# Mutating a minibinder against a Streptomyces DsbA family protein

The target is a DsbA family protein from an unclassified Streptomyces, possibly represented here by a single domain.

Target sequence: MNDSSSARPAAVLDVWCELECADCRTALDDLRALRARYGDRLELRLRHFPLEKHKHAFAAAQAAEEATEQGQAWPYIEAVLGRVEDLSRKGEPFLIEAARELGLDAEEFDTALIDGRHILIVDADQAEGKAIGVTGTPTFVIGGELLDGSKSQEGLRERIEEIADRLLAEQEA

Starting binder: DLRRVLRVARMSYERSQPLGSPAVDRAYEDFLRRFDRAEDVFEARRAHRDFLRTVQREALLAAAR

Modelled complex:
Amino acid sequence: MNDSSSARPAAVLDVWCELECADCRTALDDLRALRARYGDRLELRLRHFPLEKHKHAFAAAQAAEEATEQGQAWPYIEAVLGRVEDLSRKGEPFLIEAARELGLDAEEFDTALIDGRHILIVDADQAEGKAIGVTGTPTFVIGGELLDGSKSQEGLRERIEEIADRLLAEQEA
Amino acid sequence: DLRRVLRVARMSYERSQPLGSPAVDRAYEDFLRRFDRAEDVFEARRAHRDFLRTVQREALLAAAR
């Protein structure tokens, strides 16, 4: 869930990802560095792109949306990606366990998976990702530029910083 | 497992009954046919997810009235 009540201009980084993706785990260090460098001036927005080859990716996307509703999206994303092998092995029980370990309302996570309340949001993200040319995860979009990190992430943080710096300078001018 | 998928789908269907939607009823019948033919748990989960898509779309339509 995006915070539309921000008091100052934000550059937006859309992060097209899914939680059963090891390449998305690799990106976490860069995302932490970007959050540390820009703070609230750069909004990191989770965009769901579950890959069909990963059997728990869609359920994990729904769980990430529930974590967003509970105000803890990025801690949840980091917790699940840090244990991708546990997700692959255990499936939905692991998604609920991770929520409980973070002190989130784990019963609501289970209910959300049962009633499917986040399915249409995940579908809409996936359709939009396909329409703009996302073909793998992670893919970063900032300032209208699509940066595909699914093959190599070398230099991508630096490029994101270049674009973010430009966007923030333009907004202040 | 397959038993859990069926149990959860029945719960989802029962919880959707206040909508009074023939589309949900038809989608549940389609789920049951796909579940019966499913070769593995992932096919069954996909069938359940498709049913839930119908439930959620019908809930949005009802709320928009």

The site includes the target's helical residues Phe58, Glu92, Asp110, Ile114, Ile119, Leu120 and Asp123, and loop residues Lys55, His56 and Gly116. The 65-residue binder faces it with helices 1 and 3. All structures are computed, and every binding outcome is a prediction from them rather than a measurement. Each design mutates the incumbent, the best binder so far.

## Design 1: M11P

Binder Met11, in helix 1, has no stable contact with the target. With M11P, the binder likely ranks far below the incumbent. The model cannot place it reliably, perhaps because proline disrupts a helix that carries interface residues.

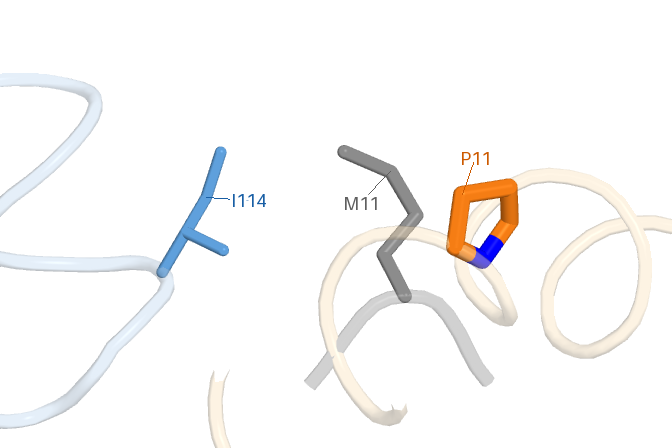
M11P overlaid on the earlier pose near target Ile114, with the old side chain gray, the new one orange and target residues blue. Dashes in these pictures mark polar contacts in a single prediction; a bond that most other predictions lack is treated as absent in the text.

## Design 2: R45Y/R53L

In binder helix 3, Arg45 grazes target His56, while Arg53 lies against Ile119 and forms a salt bridge with Asp123. The R45Y/R53L variant shows much poorer predicted binding. No dependable complex emerges. Leucine cannot replace the salt bridge, but the effects of the two mutations cannot be separated.

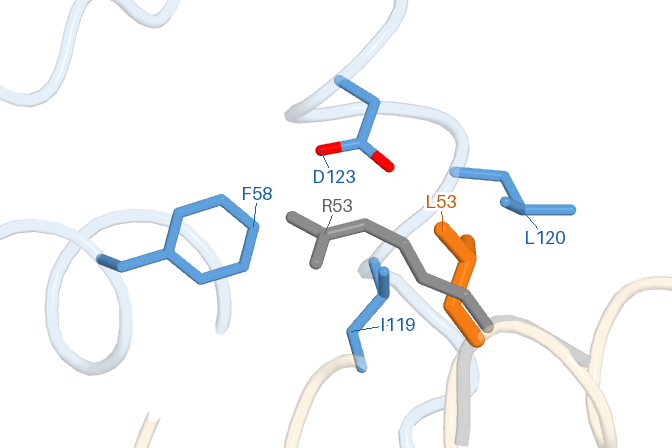
R53L overlaid on the earlier pose, with target Phe58, Ile119, Leu120 and Asp123.

## Design 3: V8A

Binder Val8, in helix 1, rests against target Ile114. The V8A variant's predicted affinity stays about level with the incumbent's. Alanine only brushes Ile114, suggesting that this hydrophobic contact contributes little. Val8 stays.

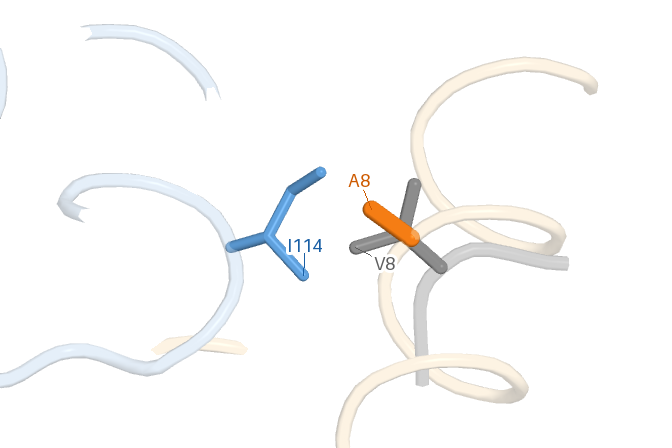
V8A beside target Ile114.

## Design 4: R57Y

Binder Arg57, in helix 3, leans on target Leu120. The R57Y variant is modelled to engage the target more strongly and becomes the incumbent. Tyr57 touches Leu120 only lightly, while binder Gln56 gains a hydrogen bond to the Gly116 backbone. The benefit may therefore come from how the helix sits.

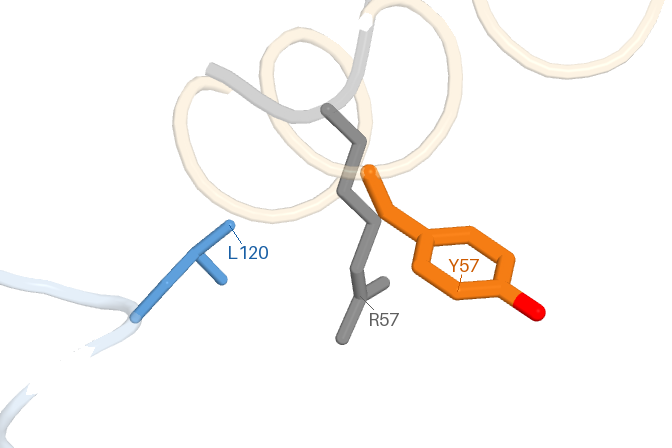
R57Y beside target Leu120.

## Design 5: L60Y

Binder Leu60, late in helix 3, also meets target Leu120. L60Y is expected to weaken binding. Tyrosine finds no lasting contact, and binder Arg45 and Arg49 lose their contacts with Glu92 and Ile119, respectively. Leucine probably fits this hydrophobic spot better than a bulky ring does.

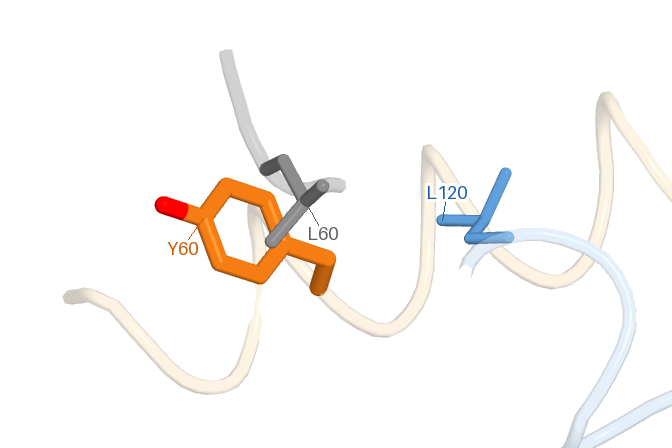
L60Y with target Leu120.

## Design 6: R53N

Binder Arg53 covers target Ile119 and pairs with Asp123. If R53N is introduced, the predicted verdict is severe impairment. The binder's placement becomes uncertain, as it did in the design containing R53L. Both replacements lack arginine's reach and positive charge, which this position appears to need.

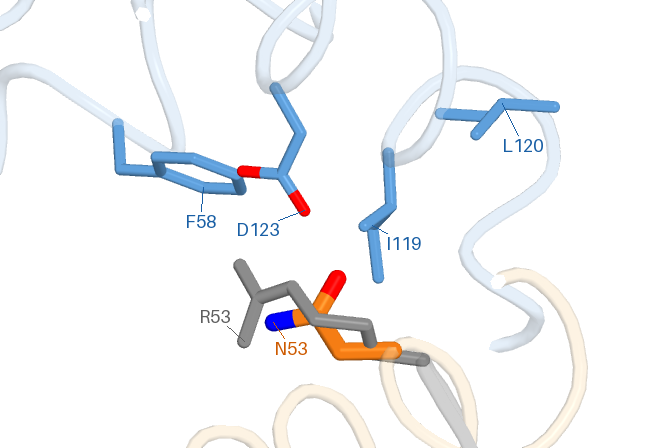
R53N with target Phe58, Ile119, Leu120 and Asp123.

## Design 7: F42D

Binder Phe42, in helix 3, sits against target Lys55 and His56. With F42D, the binder likely ranks alongside the incumbent. Aspartate retains only the Lys55 contact. Binder Met11, Ser12 and Arg15 gain contacts with Ile114, perhaps offsetting the lost salt bridges from Arg4 to Asp110 and Arg45 to Glu92. Phe42 stays.

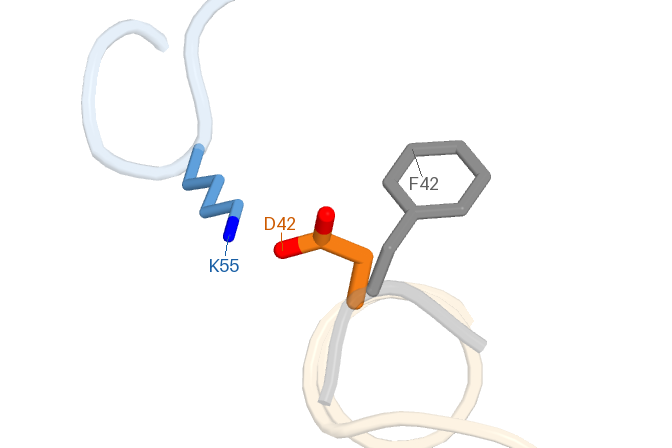
F42D near target Lys55, with the old binder overlaid on the new pose.

## Design 8: R45G

In the incumbent, binder Arg45 forms a salt bridge with target Glu92. The R45G variant shows essentially unchanged predicted binding. Glycine makes no persistent contact, but binder Arg4 now pairs with Glu92, which may compensate. The mutation is not retained.

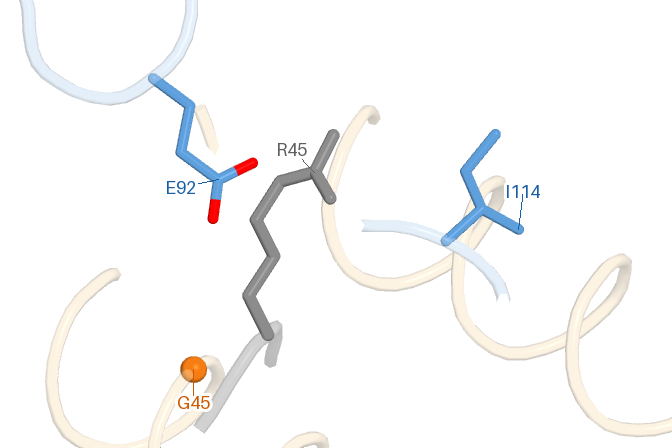
R45G with target Glu92 and Ile114.

## Design 9: H48Y

Binder His48, in helix 3, nestles against target Ile114. The H48Y variant's predicted affinity sinks below the incumbent's. Tyrosine forms a hydrogen bond to the Ile114 backbone, but binder Gln56 loses its bond to Gly116. The larger ring may nudge the helix out of position.

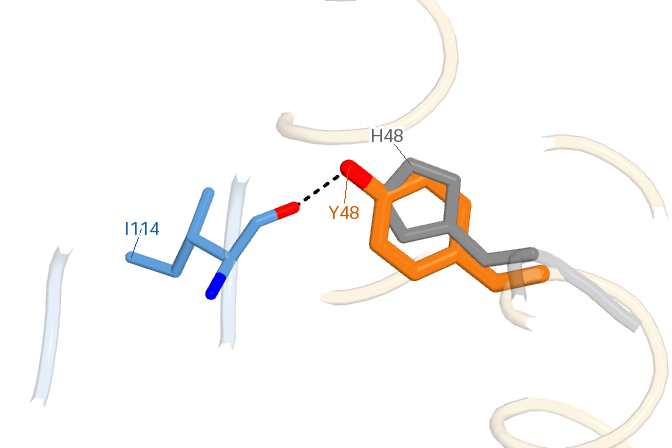
H48Y beside target Ile114.

## Design 10: F42Y/H48N

Binder Phe42 contacts target Lys55 and His56, and binder His48 contacts Ile114. The F42Y/H48N variant is modelled to engage the target more strongly, and both mutations carry forward. Tyr42 keeps the ring's contacts and adds a hydrogen bond to the Lys55 backbone, while Asn48 bonds to the Ile114 backbone. Binder Arg4 also gains a hydrogen bond to Thr111, and Arg45 a salt bridge to Asp110. Asparagine may reach the backbone with less crowding than Tyr48, although neither mutation can be credited alone.

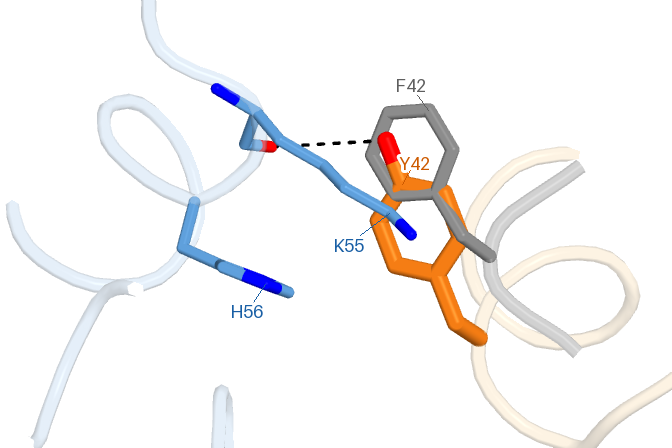
F42Y with target Lys55 and His56.

## Design 11: R49F

Binder Arg49, in helix 3, lies across target Phe58 and Ile119. R49F is expected to weaken binding sharply. Phenylalanine keeps those partners and adds Gln62, Leu113 and Ile114, yet the binder loses the links from Arg4 to Thr111, Tyr42 to the Lys55 backbone and Arg45 to Asp110. A rigid ring may displace polar interactions that flexible arginine accommodates.

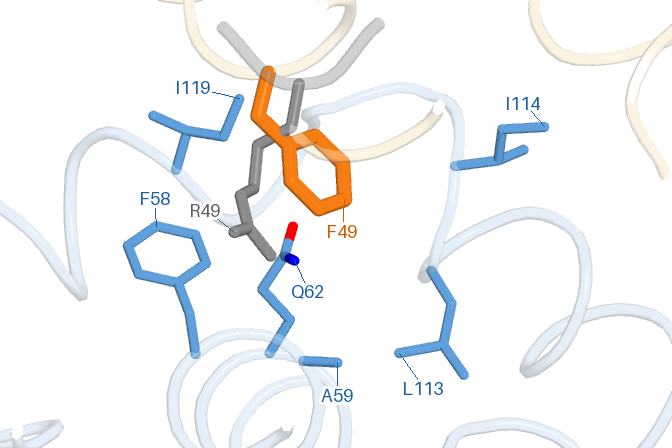
R49F among target Phe58, Ala59, Gln62, Leu113, Ile114 and Ile119.

## Design 12: Y42M

Binder Tyr42 touches target Lys55 and His56 and bonds to the Lys55 backbone. If Y42M is introduced, the predicted verdict is major impairment. No reliable binding arrangement is found. Methionine lacks both ring and hydroxyl, but aspartate was tolerated in an earlier background, so the loss of the ring is not a full explanation.

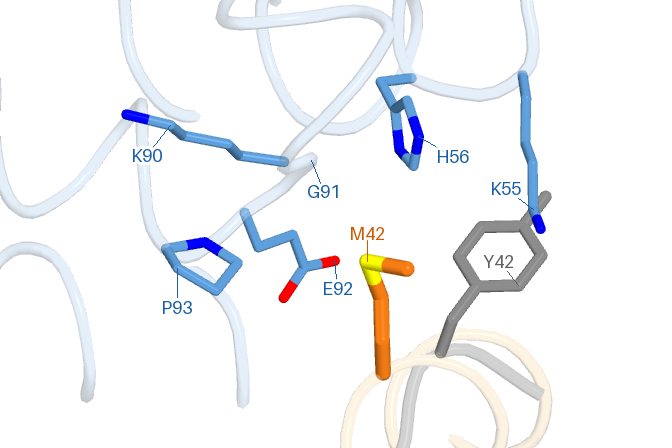
Y42M with target Lys55, His56, Lys90, Gly91, Glu92 and Pro93.

## Design 13: L60P

Binder Leu60 rests on target Leu120. With L60P, the binder likely ranks below the incumbent. Proline may distort the end of helix 3 and, like tyrosine here, fails to hold the Leu120 contact. That shared loss plausibly explains both results.

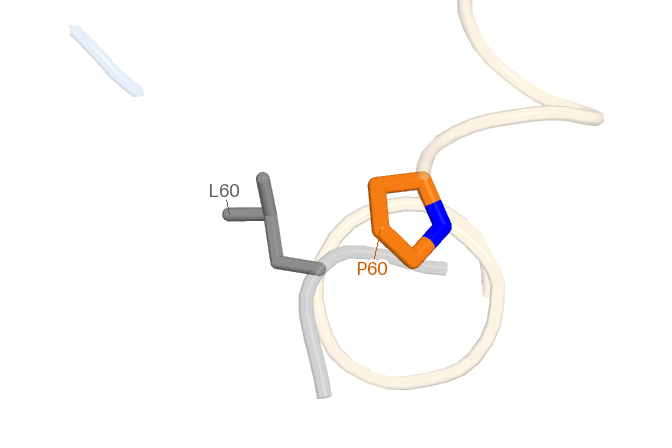
L60P, with the old binder overlaid on the new pose and no target residue close enough to draw.

## Design 14: R4L

Binder Arg4, in helix 1, pairs with target Asp110, bonds to Thr111 and touches Ile114. The R4L variant shows poorer predicted binding. Leucine keeps only Ile114. Binder Tyr42 moves from Lys55 and His56 to Glu92 and Pro93, and binder Arg46 approaches the like-charged Lys55. Arginine's polar contacts probably help orient the binder.

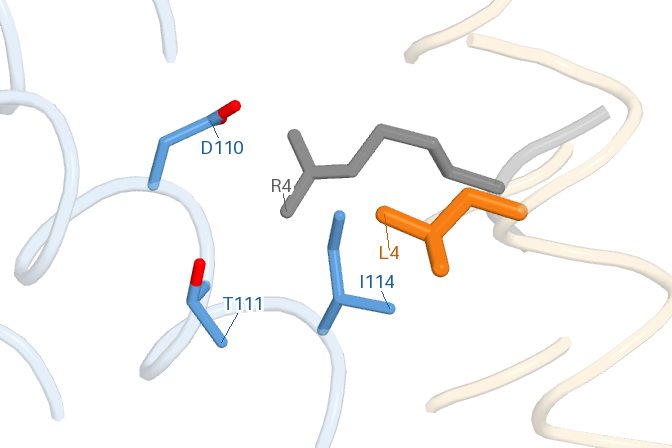
R4L with target Asp110, Thr111 and Ile114.

## Design 15: Y28M

Binder Tyr28, in helix 2, has no regular partner on the target. The Y28M variant's predicted affinity rises above the incumbent's, and the mutation is kept. Methionine makes no stable target contact either, so the contacts do not explain the gain.

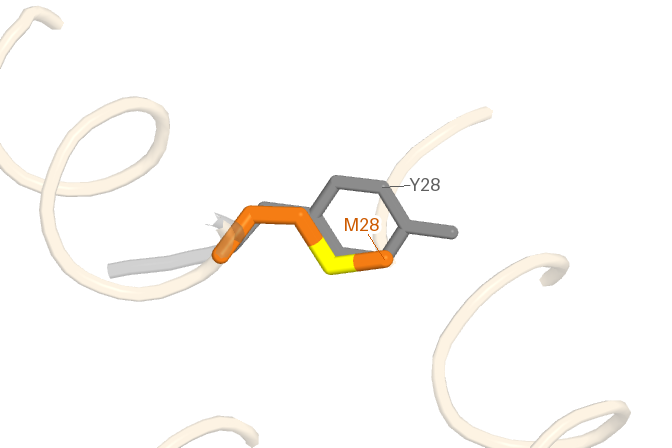
Y28M, with no target residue close enough to draw.

## Design 16: V41D

Binder Val41, in helix 3, makes no sustained contact with the target. The V41D variant is modelled to engage the target more strongly and becomes the incumbent. Asp41 also lacks a steady partner, although binder Val8 now reaches target Asp115. The effect is presumably indirect.

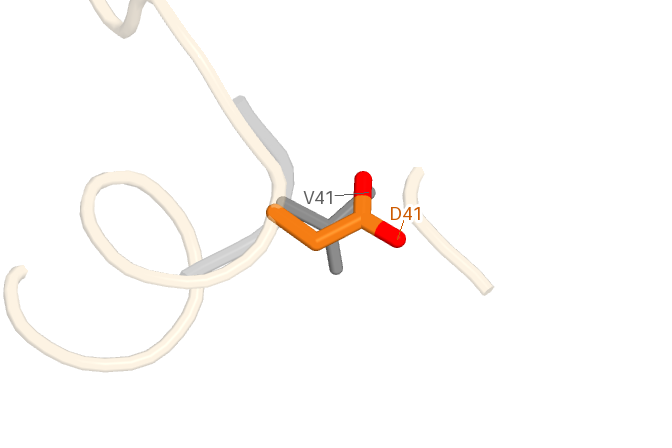
V41D, with no target residue near enough to show.

## The final binder and what the target favors

The best design carries Y28M/V41D/F42Y/H48N/R57Y and is predicted to bind far better than the start, with a confidently modelled interface.

Final binder: DLRRVLRVARMSYERSQPLGSPAVDRAMEDFLRRFDRAEDDYEARRANRDFLRTVQYEALLAAAR

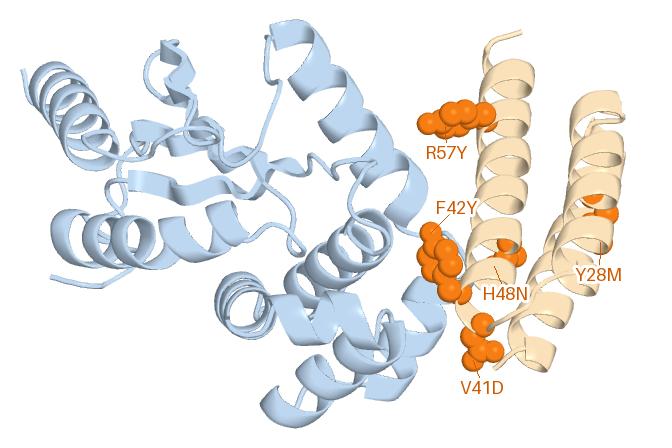
The final complex, with the target pale blue, the binder pale orange and side chains that differ from the start as orange spheres.

The predictions favor long, positive side chains facing the target's acidic residues: binder Arg53 at Asp123 and Arg4 at Asp110. Arg45 pairs with Glu92 and Asp110 but appears more replaceable. Over target Phe58 and Ile119, binder Arg49 is strongly preferred to phenylalanine.

Around target Leu120, the models favor binder Leu60 and Tyr57, which in the final complex also forms a hydrogen bond to Asp123. Polar binder residues Asn48 and Gln56 bond to the backbones of Ile114 and Gly116. Tyr42, favored together with Asn48, covers Lys55 and His56, although its backbone hydrogen bond is absent from the final model. Met28 and Asp41 are favored for reasons that remain unclear.

The predictions disfavor proline at binder positions 11 and 60, tyrosine at 48 and 60, methionine at 42, and the uncharged replacements tried at 4, 49 and 53. Extra hydrophobic contact is not enough here when it comes at the cost of surrounding polar interactions.